# Designing a minibinder against an EF-hand domain-containing protein

The target is an EF-hand domain-containing protein.

Target sequence: MTTRYTAKIMPLNEAVIGTSVSGKAELIEDGDTLKIKIEATGTPPNMMHWSHFHGFPDGTKGRVPTKDADTNGDGVIDLPELYAVAGQTMVPFDNAPQDINIPHDNYPHSDENGNWKYEFEVPLGELKKKFKEKFGSEDLQLDTRTVLIHGVPESVELPDTVEGTVKGYGPHTTLPIGVGEIEKV

Starting binder: MPKTLDELLEEVKGNPYFQIAADIFRRFAKNGLLKMYGFEDDNDALEFLNERYKKEKKYLARR

Folding the sequences together gives this model.
Amino acid sequence: MTTRYTAKIMPLNEAVIGTSVSGKAELIEDGDTLKIKIEATGTPPNMMHWSHFHGFPDGTKGRVPTKDADTNGDGVIDLPELYAVAGQTMVPFDNAPQDINIPHDNYPHSDENGNWKYEFEVPLGELKKKFKEKFGSEDLQLDTRTVLIHGVPESVELPDTVEGTVKGYGPHTTLPIGVGEIEKV
Amino acid sequence: MPKTLDELLEEVKGNPYFQIAADIFRRFAKNGLLKMYGFEDDNDALEFLNERYKKEKKYLARR
Repeated sequence: MTTRYTAKIMPLNEAVIGTSVSGKAELIEDGDTLKIKIEATGTPPNMMHWSHFHGFPDGTKGRVPTKDADTNGDGVIDLPELYAVAGQTMVPFDNAPQDINIPHDNYPHSDENGNWKYEFEVPLGELKKKFKEKFGSEDLQLDTRTVLIHGVPESVELPDTVEGTVKGYGPHTTLPIGVGEIEKV
Repeated sequence: MPKTLDELLEEVKGNPYFQIAADIFRRFAKNGLLKMYGFEDDNDALEFLNERYKKEKKYLARR
């Protein structure tokens, strides 16, 4: 049985990073495998970019944030502001998504032209088991989730109020730069 | 002494951003998710929130 999902990745925080992230994601549930492919352009080049799908454990549909999500008025949508609209970080796009292990340095790197890509086949049964442990249900509800790409160079100036939600990693690593709503095809 | 979550919520009443952040971390703590985001325990997360609150007050005071 095969179920296909897609997301169009829209830019976030363009004024701060000086470029516009654009891309697409495809997620395919095929038997006991979740196949994930993500391609993006306009990312800051030559650096690691965190990426995950986000959502609400209760199944509320995550959305692309608007300017209203900048509730403290600092001109940047940081992670707390993002989580309220797009949902909390759930499953990482790394080399072991089924482990749901977020804080680490093993995410893909963009190339010199700002192209960033990720492709992986996830053992779906293991992912669902871990997802149930973390979020209370084995149902991924992929059509309620959002795809996020994060990260700006340390040279980018960020207001003092910009924060992440992951200890040990500063806002330059966690700042959202691209977001897309996942939809069932 | 760091503020409790309830004390912090009362002080930030009317600041929707900080209410949102506090609610998110309360959810993390209640559902056992703190370690997933790198926090050792509730106190670690509360300290993080209190430091964020101090930065917000300074930022708003400068405007």

However plausible they look, the structures and binding effects below are computed predictions, not measurements.

## 1. A21V/F48H

Q: How is the A21V/F48H mutant predicted to bind compared with the baseline, the best design so far?

A: More tightly, so it replaces the starting binder as the baseline. The starting binder cannot be placed on the target with confidence. In the mutant, V21 in helix 2 rests on target P80, while H48 in helix 4 lies against target E163 and hydrogen-bonds to it. Histidine offers that carboxylate a donor, which phenylalanine lacks, though either change could account for the gain.

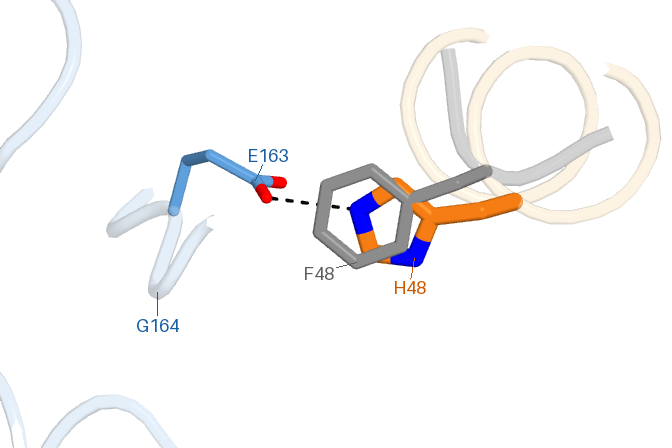
F48H near target E163 and G164, with the old side chain in gray, the new one in orange and target residues in blue. Each close-up shows one of several predicted models, with close polar atoms joined by dashes; the text counts only contacts that most of the models share.

## 2. L33I/M36N/Y59L

Q: Going by the prediction, would I regret ordering L33I/M36N/Y59L?

A: Probably; predicted binding gets worse, and no reliable pose remains. In the baseline's helix 3, L33 contacts target K134 and F135, and M36 nestles among target M90, I100, I102 and F135. In helix 4, Y59 hydrogen-bonds to the target's G73 backbone and lies against D74 and T161. Polar asparagine seems ill suited to M36's greasy surroundings, but the blame cannot be divided.

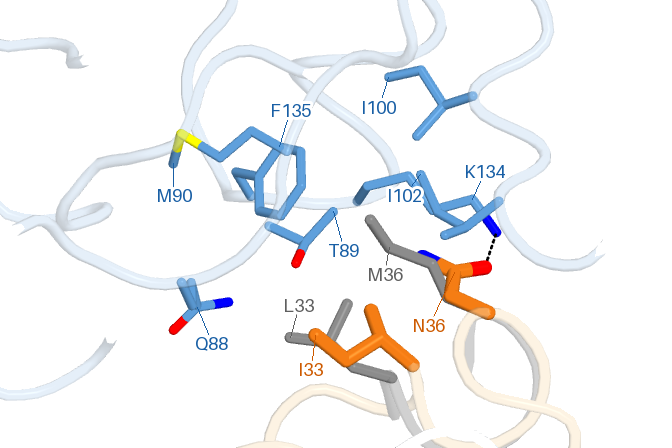
M36N and L33I with target M90, I100, I102, K134 and F135.

## 3. Y37P/F39L

Q: Is the predicted effect of Y37P/F39L on affinity positive, negative or null?

A: Strongly negative, and the binder's placement becomes uncertain. Y37 in helix 3 normally hydrogen-bonds to the target's T89 backbone and pairs its own backbone with that of target K167. F39, in the following loop, covers target T165, V166 and K167. Proline has neither a hydroxyl nor a backbone NH and may distort the helix, while leucine offers less surface than phenylalanine.

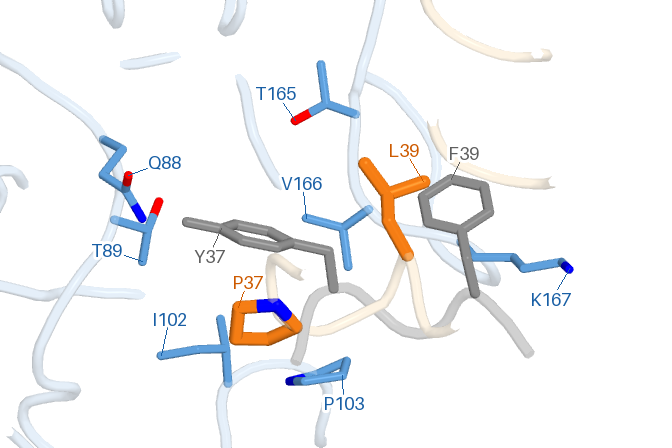
Y37P and F39L with target T89, T165, V166 and K167.

## 4. L33D/R62Y

Q: How would you describe the modelled impact of L33D/R62Y on binding?

A: Negative, most likely, again without a trustworthy pose. R62 in helix 4 has no lasting target contact to lose. That makes L33D the likelier cause, since it puts a charge where leucine meets the nonpolar ring of target F135.

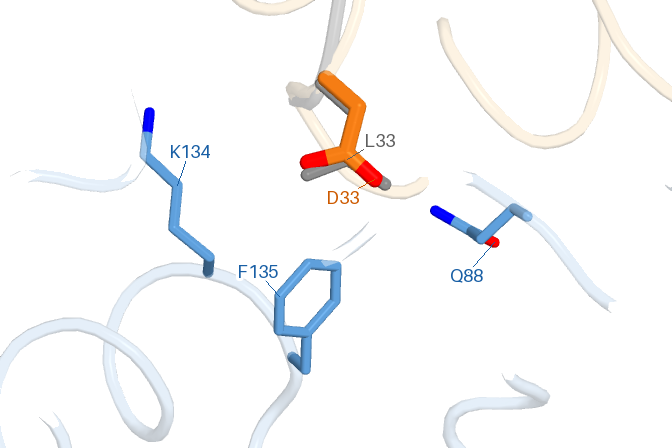
L33D with target Q88, K134 and F135.

## 5. F18M

Q: What is your best estimate: does F18M strengthen, weaken or preserve binding?

A: It strengthens binding greatly, by this prediction, and becomes the baseline. The contacts do not explain why. Neither side chain at this helix 2 position stays in touch with the target, and binder R52 even loses its salt bridge to target E163. Flexible methionine may help the binder's own helices fit together.

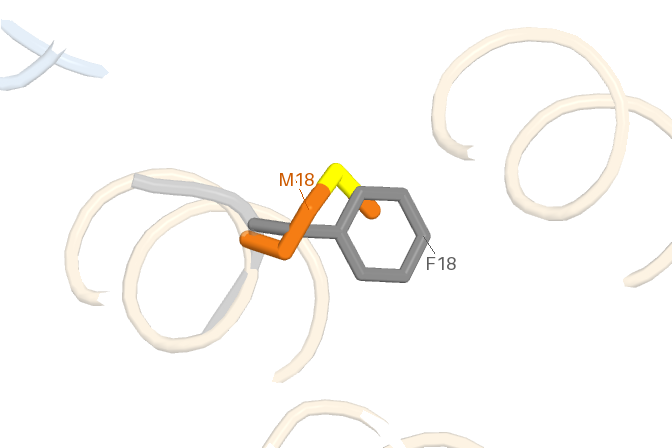
F18M, with no target residue close enough to be drawn.

## 6. I20L/R52H

Q: How does the I20L/R52H mutant compare with the baseline in predicted binding?

A: It binds more tightly in the model, and both changes carry forward. In helix 2, L20 keeps isoleucine's contact with target P80 and trades T71 for E81. In helix 4, H52 retains arginine's hydrogen bond to the target's T161 backbone and adds one to E163, so the shorter side chain may fit better here.

Elsewhere, binder Y17 gains a hydrogen bond to that same T161 backbone and K55 reaches target D160, while Y37 loses its bond to target Q88. Neither change can be credited alone.

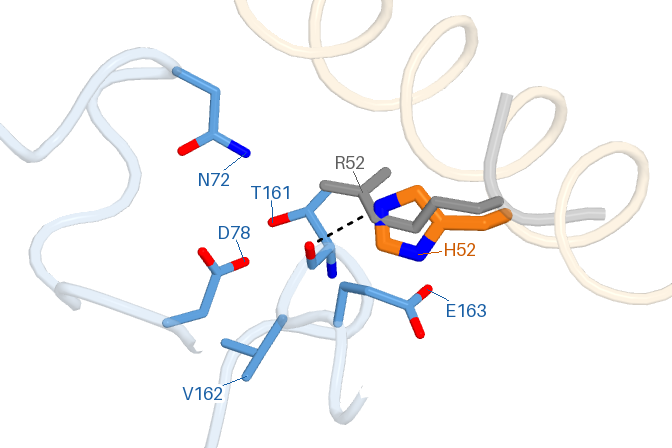
R52H with target T161, V162 and E163.

## 7. Y17Q

Q: Is Y17Q a mutant I would be sorry to order, as far as predicted binding goes?

A: Probably; the computed binding is weaker. Y17 in helix 2 spreads across target T71, N72, D78 and E81, hydrogen-bonding to D78 and the T161 backbone. Glutamine keeps only the N72 contact and the D78 bond, and binder H52 also lets go of the target's T161 backbone. This suggests that the site needs the ring's breadth and reach as well as a polar tip.

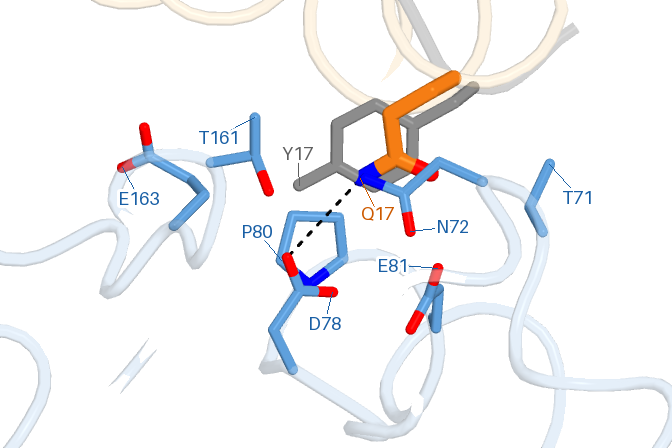
Y17Q with target T71, N72, D78, E81 and T161.

## 8. L20P/I24W

Q: Is L20P/I24W expected to have a positive, negative or null effect on affinity?

A: About null, so the baseline stays. Both changes lie in helix 2. P20 gives up leucine's contacts with target P80 and E81, while W24 keeps target Y83 and exchanges P80 for Q88. The larger ring may offset the loss, or position 20 may simply contribute little.

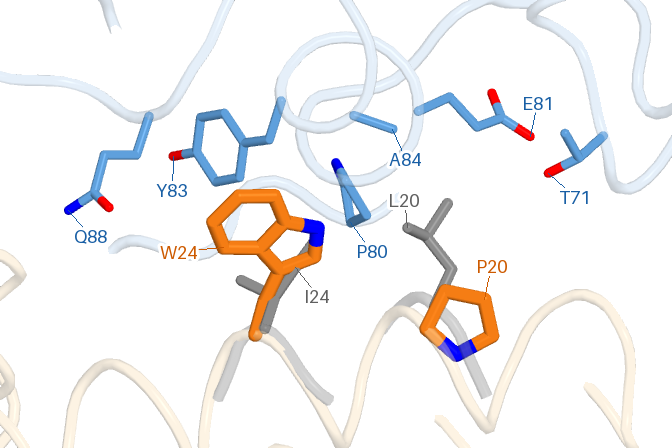
I24W and L20P with target P80, E81, Y83 and Q88.

## 9. L33F/K55E

Q: What impact is L33F/K55E predicted to have on binding?

A: Negligible, most likely, and neither change is kept. F33 stays on target F135 and swaps K134 for P57 and Q88. Binder Y37 regains its hydrogen bond to target Q88, while M36 slips off target I100. In helix 4, E55 still touches target D160 but brings a like charge beside it. Gains and losses may cancel.

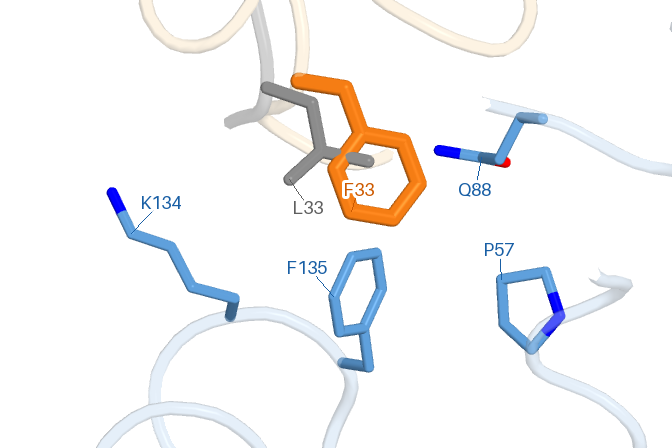
L33F with target P57, Q88, K134 and F135.

## 10. I24V/F28Y

Q: Would you estimate that I24V/F28Y strengthens, weakens or preserves binding?

A: It weakens binding, by this estimate. V24 keeps isoleucine's contacts with target P80 and Y83, but Y28 only grazes target Y83 and Q88, where phenylalanine sits snugly. Helix 2 seems to shift: L20 leaves target P80 for T71, and V21 and F25 reach target E163. The added hydroxyl, the smaller valine or both may disturb the fit.

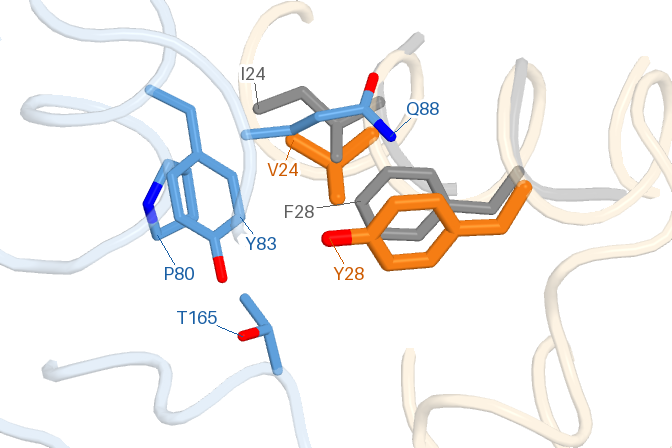
I24V and F28Y with target P80, Y83 and Q88.

## 11. V21L/F25Y

Q: How tightly does the V21L/F25Y mutant bind in the model, relative to the baseline?

A: More weakly, by this prediction, despite new contacts from helix 2. L21 touches target E163 as well as P80. Y25 stays on target T165 and adds hydrogen bonds to its backbone and to E163. However, binder Y17 loses its bond to the target's T161 backbone, so the bulkier pair may displace a useful neighbor.

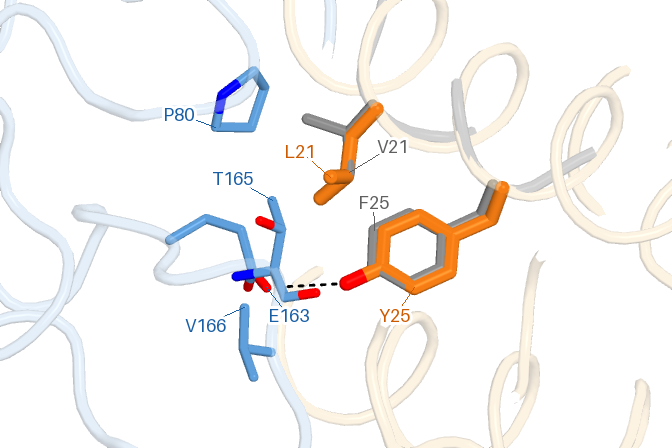
F25Y and V21L with target P80, E163 and T165.

## 12. F28S/H52K

Q: Would the binding prediction make me regret ordering F28S/H52K?

A: Very probably; modelled binding is far worse. Serine appears too small to reach target Y83 and Q88 as F28 does. K52 keeps the hydrogen bond to the target's T161 backbone but loses histidine's packing there and its bond to E163, so a positive charge alone seems no substitute. Binder K55 and R63 also detach from target D160 and N72, respectively.

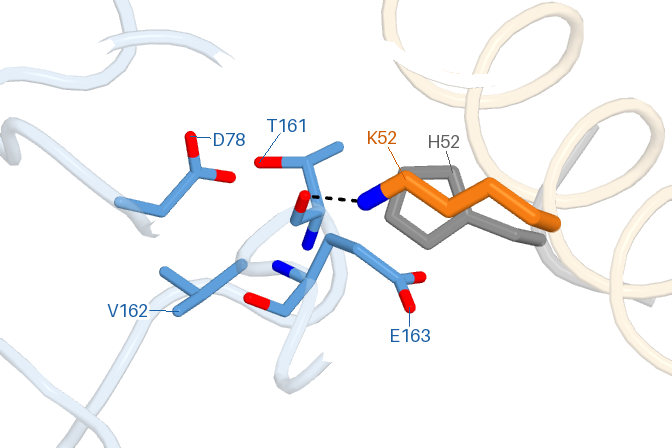
H52K with target D78, T161, V162 and E163.

## 13. G38A/Y59W/L60D

Q: Is the computed effect of G38A/Y59W/L60D on affinity positive, negative or null?

A: Strongly negative, for no reason evident in the contacts. Like glycine, A38 in the loop only brushes the target. W59 stays against target D74 and T161, with its hydrogen bond moving from the target's G73 backbone to that of N72. Position 60 has no sustained target contact either way, but aspartate is a poor helix former and might unsettle helix 4.

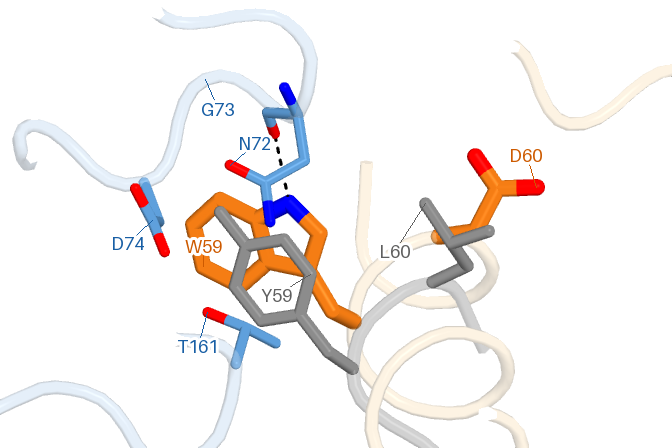
Y59W and L60D with target N72, G73, D74 and T161.

## 14. Y37N/K55R

Q: How would you sum up the expected impact of Y37N/K55R on binding?

A: Negative, most likely. N37 preserves the backbone pairing with target K167 but loses tyrosine's packing and hydrogen bond at target T89. Binder F28 also comes away from target Y83 and Q88, and H52 no longer rests on target T161. R55 adds a hydrogen bond to the target's D160 backbone, apparently too little to compensate.

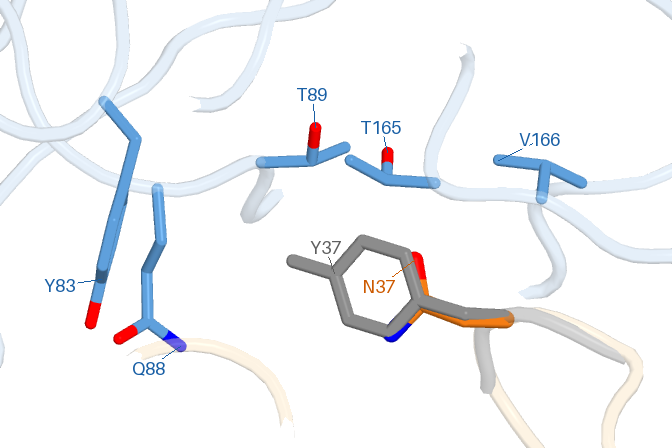
Y37N with target Y83, Q88, T89 and T165.

## 15. G38A/E56V/Y59W

Q: By your best estimate, does G38A/E56V/Y59W strengthen, weaken or preserve binding?

A: The prediction is that it strengthens binding, making this the new baseline. A38 now settles against target P103 and K167, and W59 lays its broad ring across target N72, G73, D74 and T161. In helix 4, V56 gives up glutamate's hydrogen bond to target N72 and only skims T161. Binder Y37 gains contact with target T165, and H52 gains target V162 while losing its bond to E163.

Mutant 13 shares G38A and Y59W, so the difference lies in having E56V, avoiding L60D or both. Each leaves less negative charge near an acidic part of the target, which may help.

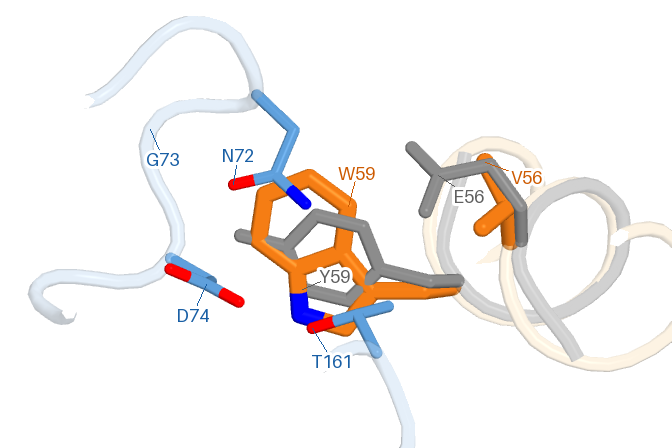
Y59W and E56V with target N72, G73, D74 and T161.

## 16. L20K

Q: How is the L20K mutant expected to bind next to the baseline?

A: About equally in the prediction, so leucine stays. K20 leaves target P80 and E81 to hydrogen-bond with T71 and lie against A84, while binder I24 loses target P80. Polar contact seems to make up for lost packing, suggesting a tolerant position.

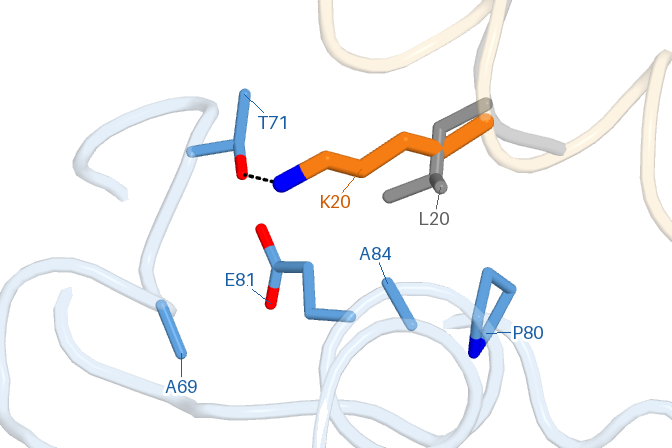
L20K with target T71, P80, E81 and A84.

## 17. R27N/A29Y

Q: On predicted binding, is R27N/A29Y an order I would regret?

A: Probably; the model has binding getting worse. In helix 2, N27 hydrogen-bonds to target Q88, which arginine hardly reaches, and H52 in helix 4 regains its bond to target E163. Yet binder F28, L33 and F39 lose contact with target Q88, K134 and V166, respectively. Position 29 stays clear of the target, so the bulky tyrosine may act by crowding the binder's own fold.

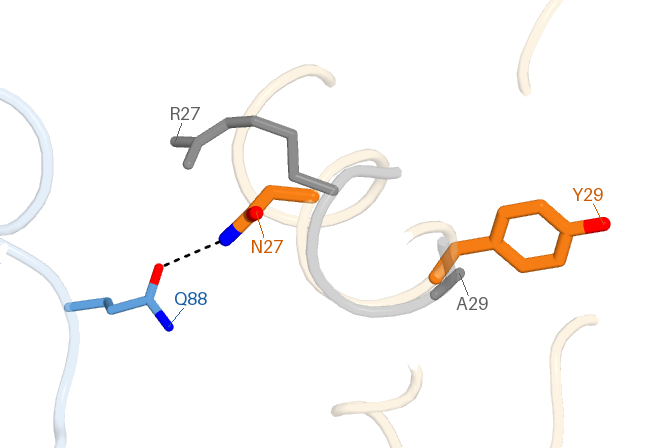
R27N and A29Y with target Q88.

## 18. Y17K/L20V

Q: Does Y17K/L20V have a positive, negative or null effect on predicted affinity?

A: A strongly negative one, leaving no dependable pose. Lysine might seem a match for target D78 and E81, but it lacks Y17's flat ring, and valine has less reach than L20 toward target P80 and E81. Since Y17Q alone is harmful and L20K is tolerated, losing the tyrosine is the likelier cause.

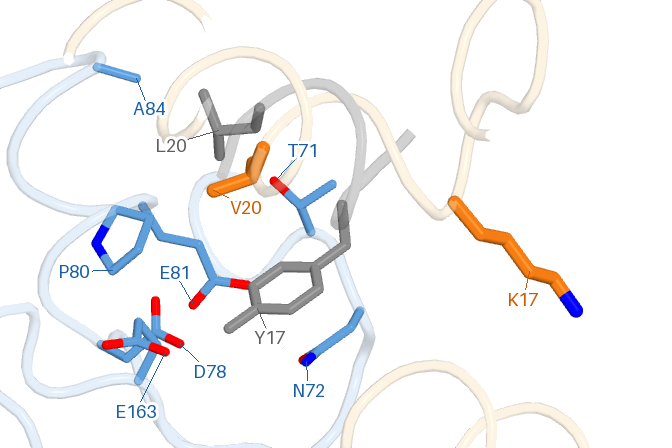
Y17K and L20V, laid onto the baseline's pose, with target T71, N72, D78, P80 and E81.

## What this target wants from a binder

The best design overall is mutant 15, which carries F18M/I20L/A21V/G38A/F48H/R52H/E56V/Y59W. It is predicted to bind far better than the starting binder, with a confidently modelled interface.

Final binder: MPKTLDELLEEVKGNPYMQLVADIFRRFAKNGLLKMYAFEDDNDALEHLNEHYKKVKKWLARR

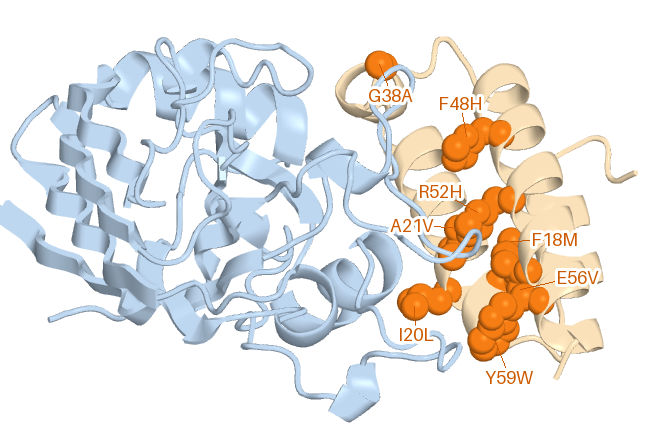
The final complex, with the target in pale blue, the binder in pale orange and side chains that differ from the start as orange spheres.

In binder helix 2, the predictions favor tyrosine at 17, combining a broad ring with hydrogen bonds to target D78 and the T161 backbone. Nonpolar V21, I24, F25 and F28 cover target P80, Y83, Q88 and T165, while position 20 is more forgiving. Methionine is strongly preferred to phenylalanine at 18, despite lying away from the target.

In helix 3 and the following loop, they favor hydrophobic side chains at 33 and 36 around target F135, tyrosine at 37 against target T89, and A38 and F39 along target K167. In helix 4, binder D44 forms a salt bridge with that lysine, H48 and H52 offer compact polar rings to target T161–E163, K55 meets target D160, and W59 covers the target's N72–D74 loop, with valine favored nearby at 56.

The predictions argue against replacing Y17, F28 or Y37 with non-aromatic residues, placing short polar side chains at 33 or 36, putting aspartate at 60, and adding hydrogen bonds at the expense of existing packing. Most of these preferences come from combined changes, so the clearest single-position evidence is for Y17, M18 and the tolerance at 20.